Antibody design against a KTSC domain-containing protein

The surface covered by the binder, an antibody Fv, was a largely polar stretch of strands, loops and helix on a KTSC domain-containing protein from Bacteroidota.

Target: MKNLLFILLFPLLSCQGQDCSKLPATFQSYDQAVELVRSSEFKIDETVNTSKSSWIRGAEYYSCDGITGFFILTTDKQDYIYRDMPVEIWDGFKNADSFGSYYNSHIKGKWLMEL

Starting antibody: VH: EVQLQQSGPELVQPGASVKISCKTSGYTFTVGTMHWVKQSHGKSLEWIGGITVYKGTASYKQSFKDKATLTVDKSSSTAYMELNSLTSEDSAVYYCATRKLRYWGQGTLVTVSA VL: DILLTQSPAILSVSPGERVSFSCRASQSIGYFLHWFQQRINGSPRLLIEYASKLKSGIPSRFSGSGSGTDFTLTINSVESEDIADYYCQQALDNHVTFGSGTKLEIK

Structure prediction before any mutation:
Amino acid sequence: MKNLLFILLFPLLSCQGQDCSKLPATFQSYDQAVELVRSSEFKIDETVNTSKSSWIRGAEYYSCDGITGFFILTTDKQDYIYRDMPVEIWDGFKNADSFGSYYNSHIKGKWLMEL
Amino acid sequence: EVQLQQSGPELVQPGASVKISCKTSGYTFTVGTMHWVKQSHGKSLEWIGGITVYKGTASYKQSFKDKATLTVDKSSSTAYMELNSLTSEDSAVYYCATRKLRYWGQGTLVTVSA
Amino acid sequence: DILLTQSPAILSVSPGERVSFSCRASQSIGYFLHWFQQRINGSPRLLIEYASKLKSGIPSRFSGSGSGTDFTLTINSVESEDIADYYCQQALDNHVTFGSGTKLEIK
Repeated sequence: MKNLLFILLFPLLSCQGQDCSKLPATFQSYDQAVELVRSSEFKIDETVNTSKSSWIRGAEYYSCDGITGFFILTTDKQDYIYRDMPVEIWDGFKNADSFGSYYNSHIKGKWLMEL
Repeated sequence: EVQLQQSGPELVQPGASVKISCKTSGYTFTVGTMHWVKQSHGKSLEWIGGITVYKGTASYKQSFKDKATLTVDKSSSTAYMELNSLTSEDSAVYYCATRKLRYWGQGTLVTVSA
Repeated sequence: DILLTQSPAILSVSPGERVSFSCRASQSIGYFLHWFQQRINGSPRLLIEYASKLKSGIPSRFSGSGSGTDFTLTINSVESEDIADYYCQQALDNHVTFGSGTKLEIK
């Protein structure tokens, strides 16, 4: 069995982040995905104050094309990253009376990033 | 490489308006939010608001909602902040900043004379 | 609204000393805290993102720690070019908030 160790050396060209169009199509880990997305530049880069939530500690949305994007949900345990989430879903989340209820009704079980 | 060049100092009378420009280069202007920050002499940084350039939509700190208006001109890669009904409390340095506050303009001094 | 309280207002140290800056949030902001440096007559400069992530190009003598409500910026060995005002900034939501600032002076 040939073990081809494929080491992808991603270019870390910019100290100040990269254009979101240069993000890889696949990521090596969830931690890498969060780091690259947070450090990249997007047409839409928004957050919402989640302090009223009992379990959501942060919520971020990043859209390269203004149509779909990455959603990062921060909990006490870890960050969760979603991809291809419609901007309309993010706009609904931002304005929701309950972030947890909205997440369960509209986001949970959808768009979770797969490696 | 990324540059934010602000318009020059303004000396204005009370009750007047001023429009500060922030011309950008070295990146795609429609990427991210342009923020505006006030700093009175010897005081802390105070966020005024931000405009998501792609959407053209602005959000403001509550205390600035009736004071500041944020706009963009995508064709010239320039962001603008207009301050109205100026008083001596509006005398400050005003900054534009973008890409999650990684890049800042040089500041624009506004002095409201009696 | 999230209030950021920085202390002390002024730190006076000798070159080579270790110095720490405190920032306290009025409510938990997780790791959504950034640190800025502003030298006299200069614009703010980003040092630390997400409480502890050193921005590329910033000297390794700078570090950040903390989460929730209590955050610390540390300079391991102060140099003369580190004379500046230092601000924390919360990034939990789209409404940016800065701390009151701490001035670093050299004795």

Nothing was measured; all structures and binding effects were computational predictions. Residues are numbered sequentially along each chain, not by an antibody scheme. Each candidate was made from, and compared with, the best design so far, called the parent.

Candidate 1. Heavy-chain p.Lys100Glu and p.Tyr103Asp, with light-chain p.Lys55Ala, seemed very unfavorable to predicted binding. No reliable binding arrangement emerged. Heavy-chain Lys100, in CDR-H3, had hydrogen-bonded to target Tyr62 and the Arg38 backbone, while the other two residues made little contact. Reversing its charge was a plausible cause, though untested alone.

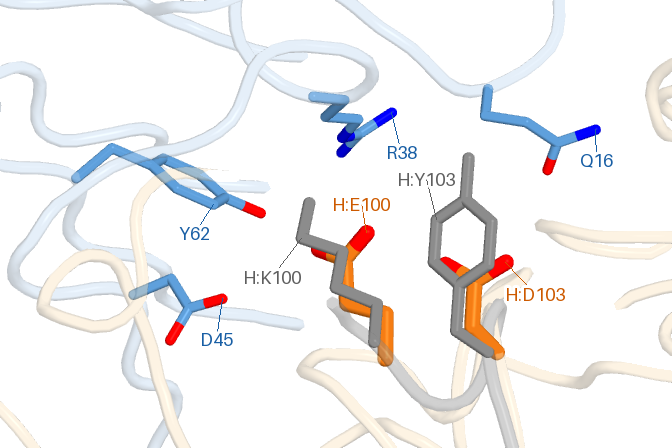
Heavy-chain p.Lys100Glu and p.Tyr103Asp overlaid on the parent's pose near target Gln16, Arg38 and Tyr62, with old side chains gray, new ones orange and target residues blue. The close-ups each come from a single predicted structure, whose polar contacts are dashed; the discussion ignores those that don't recur across predictions.

Candidate 2. Relative to the parent, heavy-chain p.Lys55Tyr made the predicted interaction weaker. This CDR-H2 lysine had rested against target Ile44 and formed a salt bridge with Glu46. Tyrosine cannot supply that charge, but the candidate's placement was too uncertain to show what it did instead.

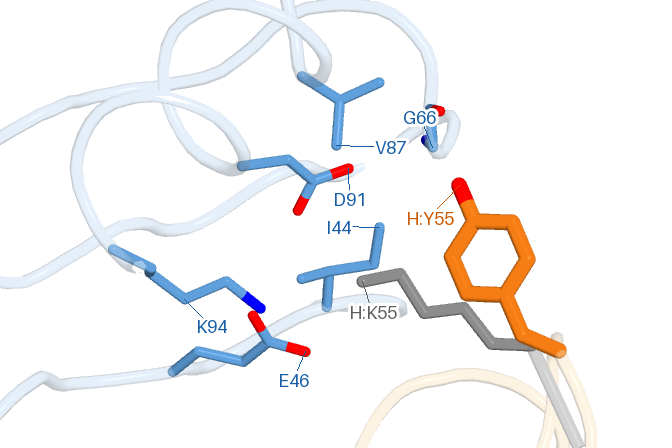
Heavy-chain p.Lys55Tyr overlaid on the parent's pose near target Ile44, Glu46 and Lys94.

Candidate 3. Heavy-chain p.Gly32Pro was expected to weaken binding greatly. The glycine, in CDR-H1, had shared a backbone hydrogen bond with target Phe42. Proline lacks an amide hydrogen and restricts the backbone, which might explain why no dependable complex was found.

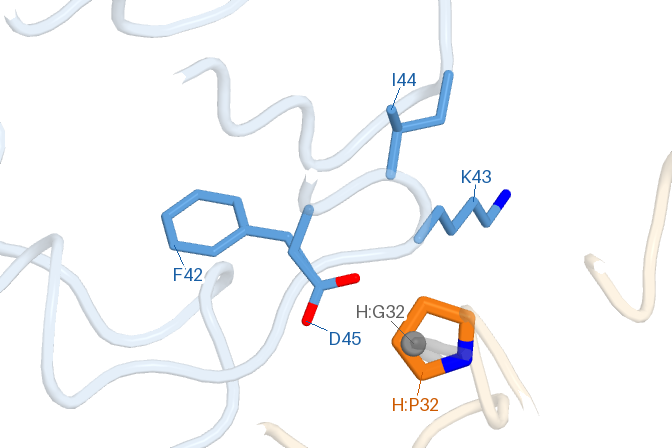
Heavy-chain p.Gly32Pro overlaid on the parent's pose beside target Phe42 and Lys43.

Candidate 4. Heavy-chain p.Thr52Tyr and p.Arg99Pro, with light-chain p.Asn94Leu, yielded a much looser predicted binder. Heavy-chain Thr52 had only grazed target Lys43, but Arg99 had bonded to target Glu41 and the Gln16 backbone, and light-chain Asn94 to target Thr47. Neither proline nor leucine has a polar side chain to replace such bonds. The new geometry was unresolved, and no single change could be blamed.

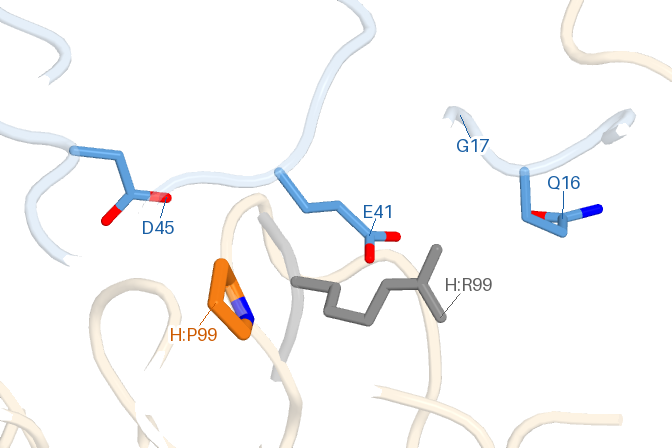
Heavy-chain p.Arg99Pro overlaid on the parent's pose near target Gln16 and Glu41.

Candidate 5. With heavy-chain p.Val31Ile and light-chain p.Phe32Tyr, predicted binding surpassed the parent's. Isoleucine lay against target Glu41 and Phe42, as valine had. The CDR-L1 tyrosine kept the ring's contacts with target Gly58, Glu60 and Thr74 and added hydrogen bonds to the latter two. Its hydroxyl probably suited this polar patch, although neither change was isolated. Both were carried forward.

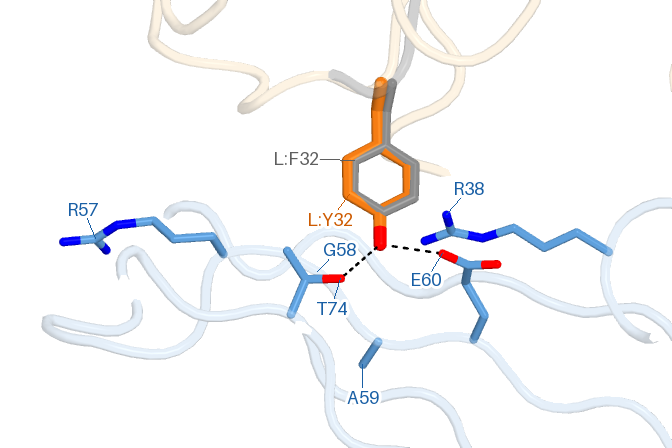
Light-chain p.Phe32Tyr beside target Gly58, Glu60 and Thr74.

Candidate 6. Heavy-chain p.Arg99Ser, placed in the new parent, seemed highly favorable to predicted binding. Arginine's packing and salt bridge with target Glu41 gave way to a serine hydrogen bond with the same residue. A small donor may have fitted better than a long, flexible cation, though the contacts hardly explained so large a gain. This candidate became the parent.

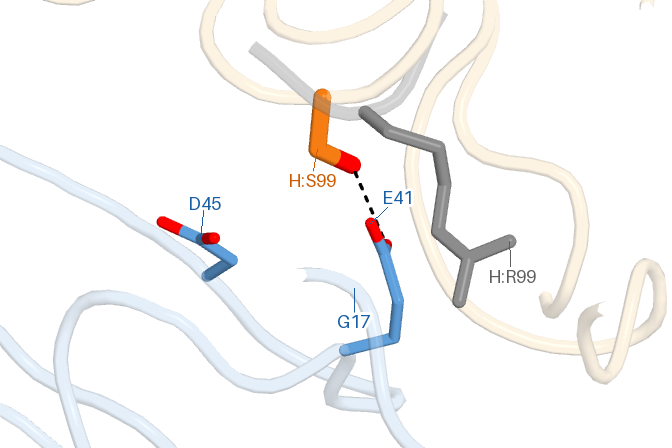
Heavy-chain p.Arg99Ser near target Glu41 and Asp45.

Candidate 7. Heavy-chain p.Lys55Tyr with light-chain p.Gly30Gln made the modelled interaction weaker. Neither original residue held a steady contact in this parent, so a lost lysine salt bridge was not the explanation. Tyrosine leaned on target Lys43, and glutamine hydrogen-bonded to target Thr50 and the Arg57 backbone. Elsewhere, heavy-chain Thr28 lost its hydrogen bond to target Asp19.

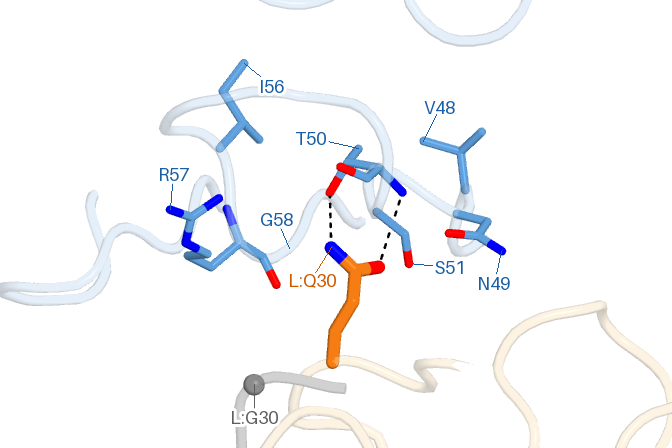
Light-chain p.Gly30Gln near target Thr50, Ser51 and Arg57.

Candidate 8. Heavy-chain p.Thr52Arg with light-chain p.Gly30Gln was expected to weaken binding sharply. Both replaced residues without steady contacts: arginine hydrogen-bonded to the target Lys43 backbone, and glutamine to target Thr50. These added bonds did not account for the decline.

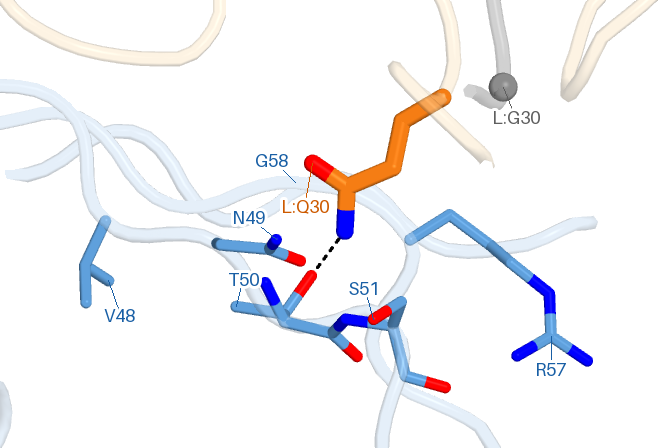
Light-chain p.Gly30Gln beside target Asn49, Thr50 and Arg57.

Candidate 9. Light-chain p.Gly30Gln, p.Tyr31Arg and p.His95Pro together yielded a tighter predicted binder. Glutamine hydrogen-bonded to target Thr50 and the Arg57 backbone. Light-chain position 31 exchanged tyrosine's contacts with target Arg38, Thr74 and Asp79 for a salt bridge to Asp76, plausibly suiting that acidic loop. Proline in CDR-L3, like the histidine before it, had no lasting contact. Credit could not be divided, and all three entered the parent.

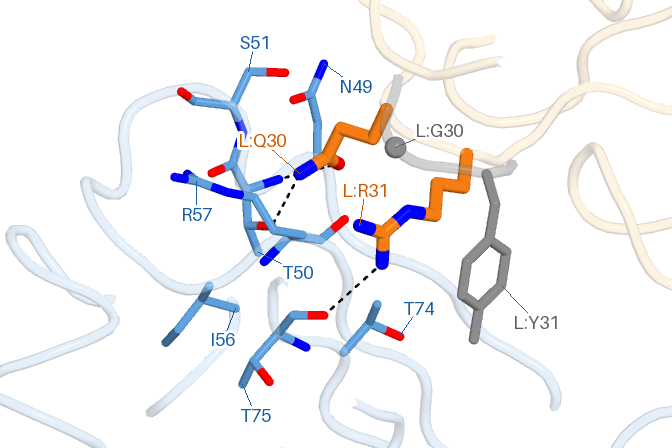
Light-chain p.Tyr31Arg and p.Gly30Gln near target Thr50, Arg57 and Thr74.

Candidate 10. With heavy-chain p.Thr52Arg and p.Lys55Tyr, computed binding trailed far behind the parent's. At these previously disengaged positions, arginine bonded to the target Lys43 backbone and tyrosine brushed Lys43 and Ile44. Light-chain Gln30 lost some contact with target Thr50, and light-chain Arg31 its bridge to Asp76, suggesting that bulk in CDR-H2 disturbed distant contacts.

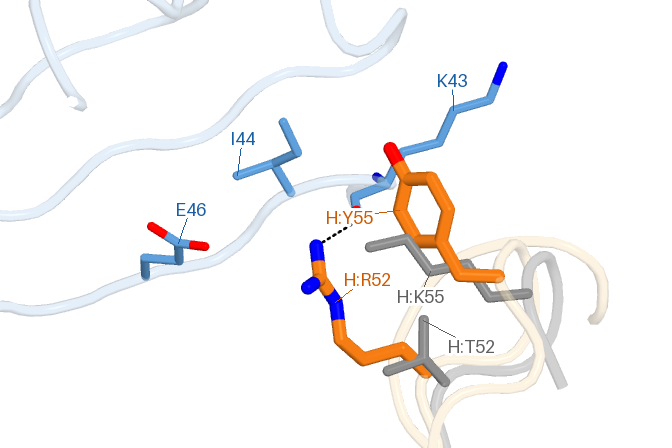
Heavy-chain p.Thr52Arg and p.Lys55Tyr near target Lys43, Ile44 and Glu46.

Candidate 11. Light-chain p.Tyr50Phe with p.Leu92Pro seemed strongly unfavorable to predicted binding. Phenylalanine still lay against target Arg38, whereas proline only skimmed target Thr47 and Asn49, giving up leucine's packing on Asn49. Heavy-chain Lys100 lost its Arg38 backbone bond and its packing against Tyr62. New contacts, including a bridge from heavy-chain Arg102 to target Glu41, apparently did not compensate.

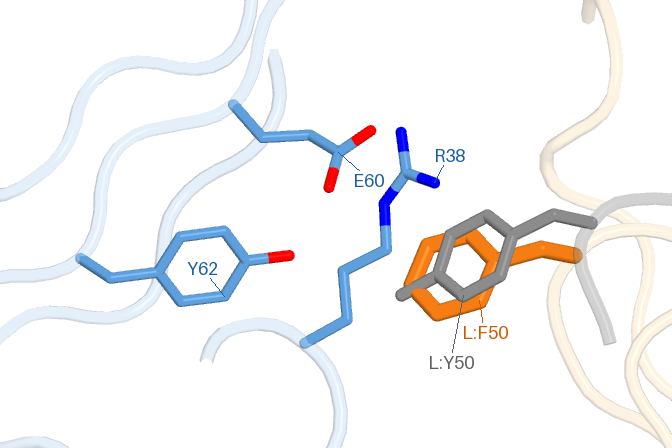
Light-chain p.Tyr50Phe near target Arg38, Glu60 and Tyr62.

Candidate 12. Heavy-chain p.Thr52Arg alone made the predicted interaction weaker. Arginine again reached the target Lys43 backbone, where threonine had no steady contact. Accommodating a large, charged side chain may have cost more than the bond returned.

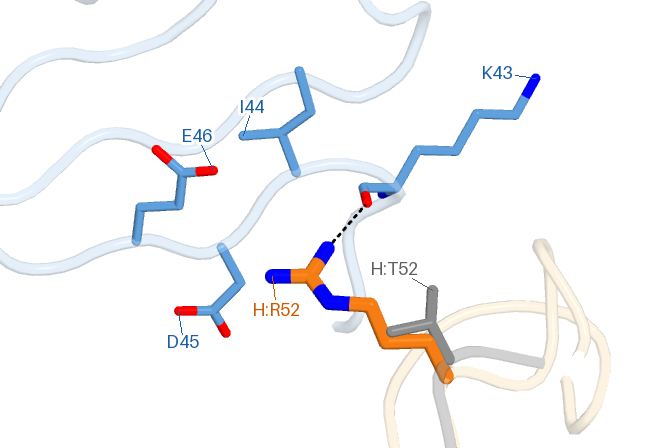
Heavy-chain p.Thr52Arg beside target Lys43 and Glu46.

Candidate 13. Heavy-chain p.Thr28Ser was expected to leave binding about as it was. Serine preserved both the hydrogen bond and the packing with target Asp19, so threonine's methyl group appeared dispensable. The parent was retained.

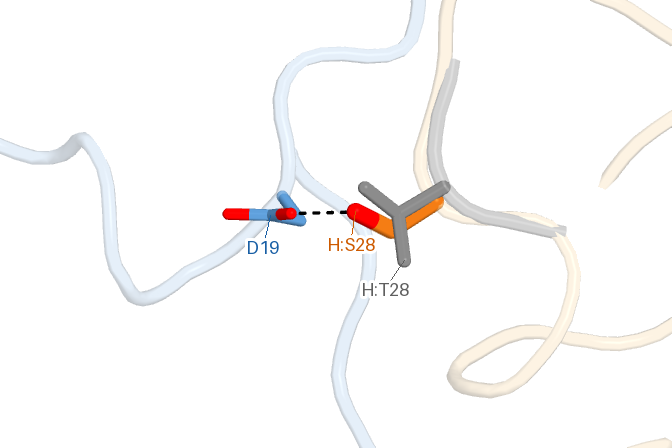
Heavy-chain p.Thr28Ser beside target Asp19.

Candidate 14. Heavy-chain p.Thr28Ser, p.Thr52Arg and p.Lys55Tyr yielded a far looser modelled binder. Serine touched target Asp19 but lost the hydrogen bond, while the formerly idle CDR-H2 positions gained an arginine salt bridge to target Glu46 and tyrosine packing against Lys43. Given candidates 10 and 13, the CDR-H2 pair was the likelier cause.

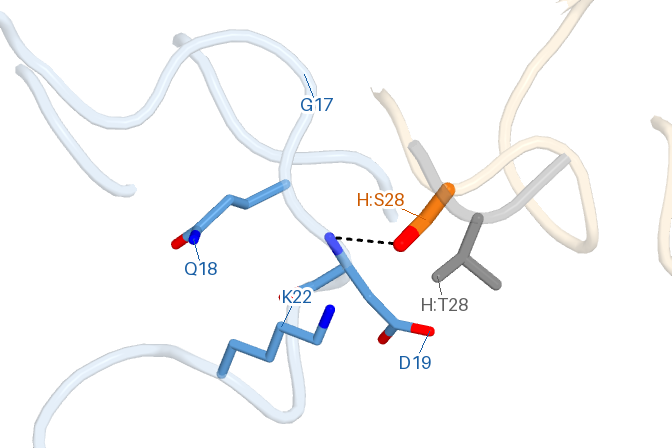
Heavy-chain p.Thr28Ser near target Gln18 and Asp19.

Candidate 15. With heavy-chain p.Tyr103Pro and light-chain p.Tyr32Arg, predicted binding fell well short of the parent's. Proline abandoned tyrosine's contacts with target Gln16 and Gly17. Arginine bonded to target Glu60 and Tyr62 but lost the ring's packing against Gly58 and Glu60 and the Ala59 backbone bond. The antibody shifted, and heavy-chain Lys100 let go of target Tyr62. Either tyrosine might have helped hold the original orientation.

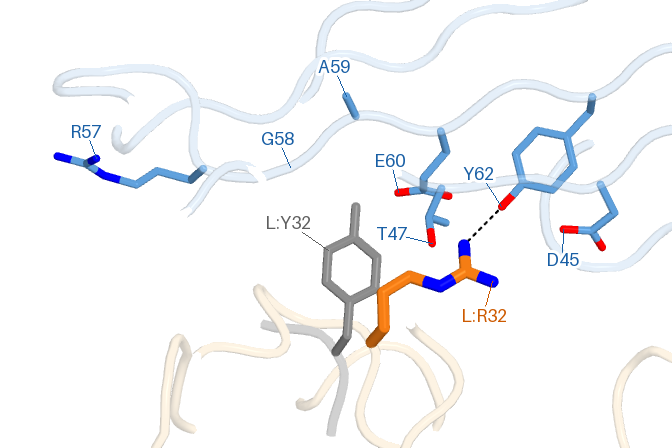
Light-chain p.Tyr32Arg near target Thr47, Glu60 and Tyr62.

Candidate 16. Light-chain p.Gln30Asn seemed unfavorable to predicted binding. Asparagine, one methylene shorter, kept the target Arg57 backbone bond but no longer reached Thr50, and light-chain Arg31 switched from target Asp76 to Asp79. Glutamine's length therefore appeared to matter.

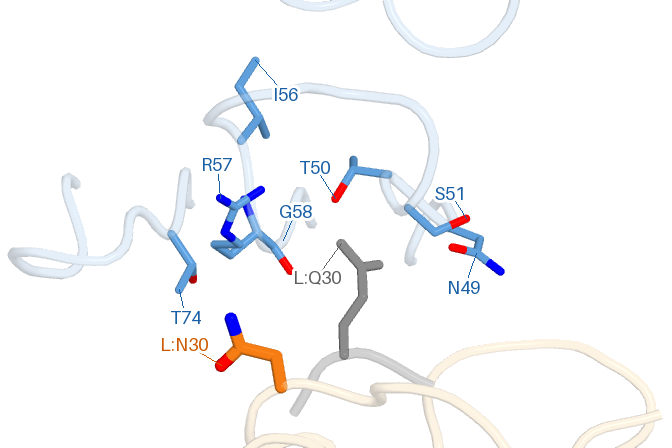
Light-chain p.Gln30Asn near target Thr50 and Arg57.

The best design overall was candidate 9, confidently modelled and predicted to bind far better than the start. It carried heavy-chain p.Val31Ile and p.Arg99Ser, and light-chain p.Gly30Gln, p.Tyr31Arg, p.Phe32Tyr and p.His95Pro.

Final antibody: VH: EVQLQQSGPELVQPGASVKISCKTSGYTFTIGTMHWVKQSHGKSLEWIGGITVYKGTASYKQSFKDKATLTVDKSSSTAYMELNSLTSEDSAVYYCATSKLRYWGQGTLVTVSA VL: DILLTQSPAILSVSPGERVSFSCRASQSIQRYLHWFQQRINGSPRLLIEYASKLKSGIPSRFSGSGSGTDFTLTINSVESEDIADYYCQQALDNPVTFGSGTKLEIK

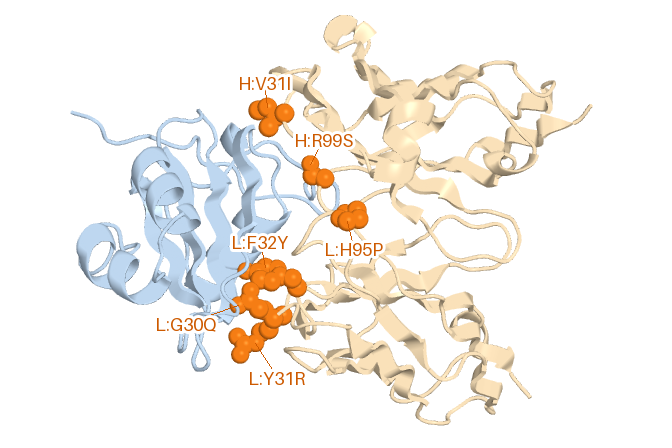
The final complex, with the target pale blue, the antibody pale orange and side chains that differ from the start as orange spheres.

On the heavy chain, the predictions favored a small hydrogen-bonding residue at 99 for target Glu41, the clearest single gain. They also favored designs with an aliphatic residue at 31 against target Phe42, a hydroxyl at 28 for Asp19, lysine at 100 for Arg38, Asp45 and Tyr62, and tyrosine at 103 by Gln16 and Gly17.

On the light chain, they favored glutamine at 30 spanning target Thr50 and Arg57, arginine at 31 for Asp76, tyrosine at 32 over Gly58 and Glu60, tyrosine at 50 against Arg38, and leucine at 92 against Asn49. Many of these preferences rested on combined changes.

The predictions argued against arginine at heavy-chain 52, tyrosine at heavy-chain 55, shortening light-chain Gln30, and proline at contacting positions, most clearly heavy-chain 32. An added hydrogen bond or salt bridge was not, by itself, a sign of better predicted binding.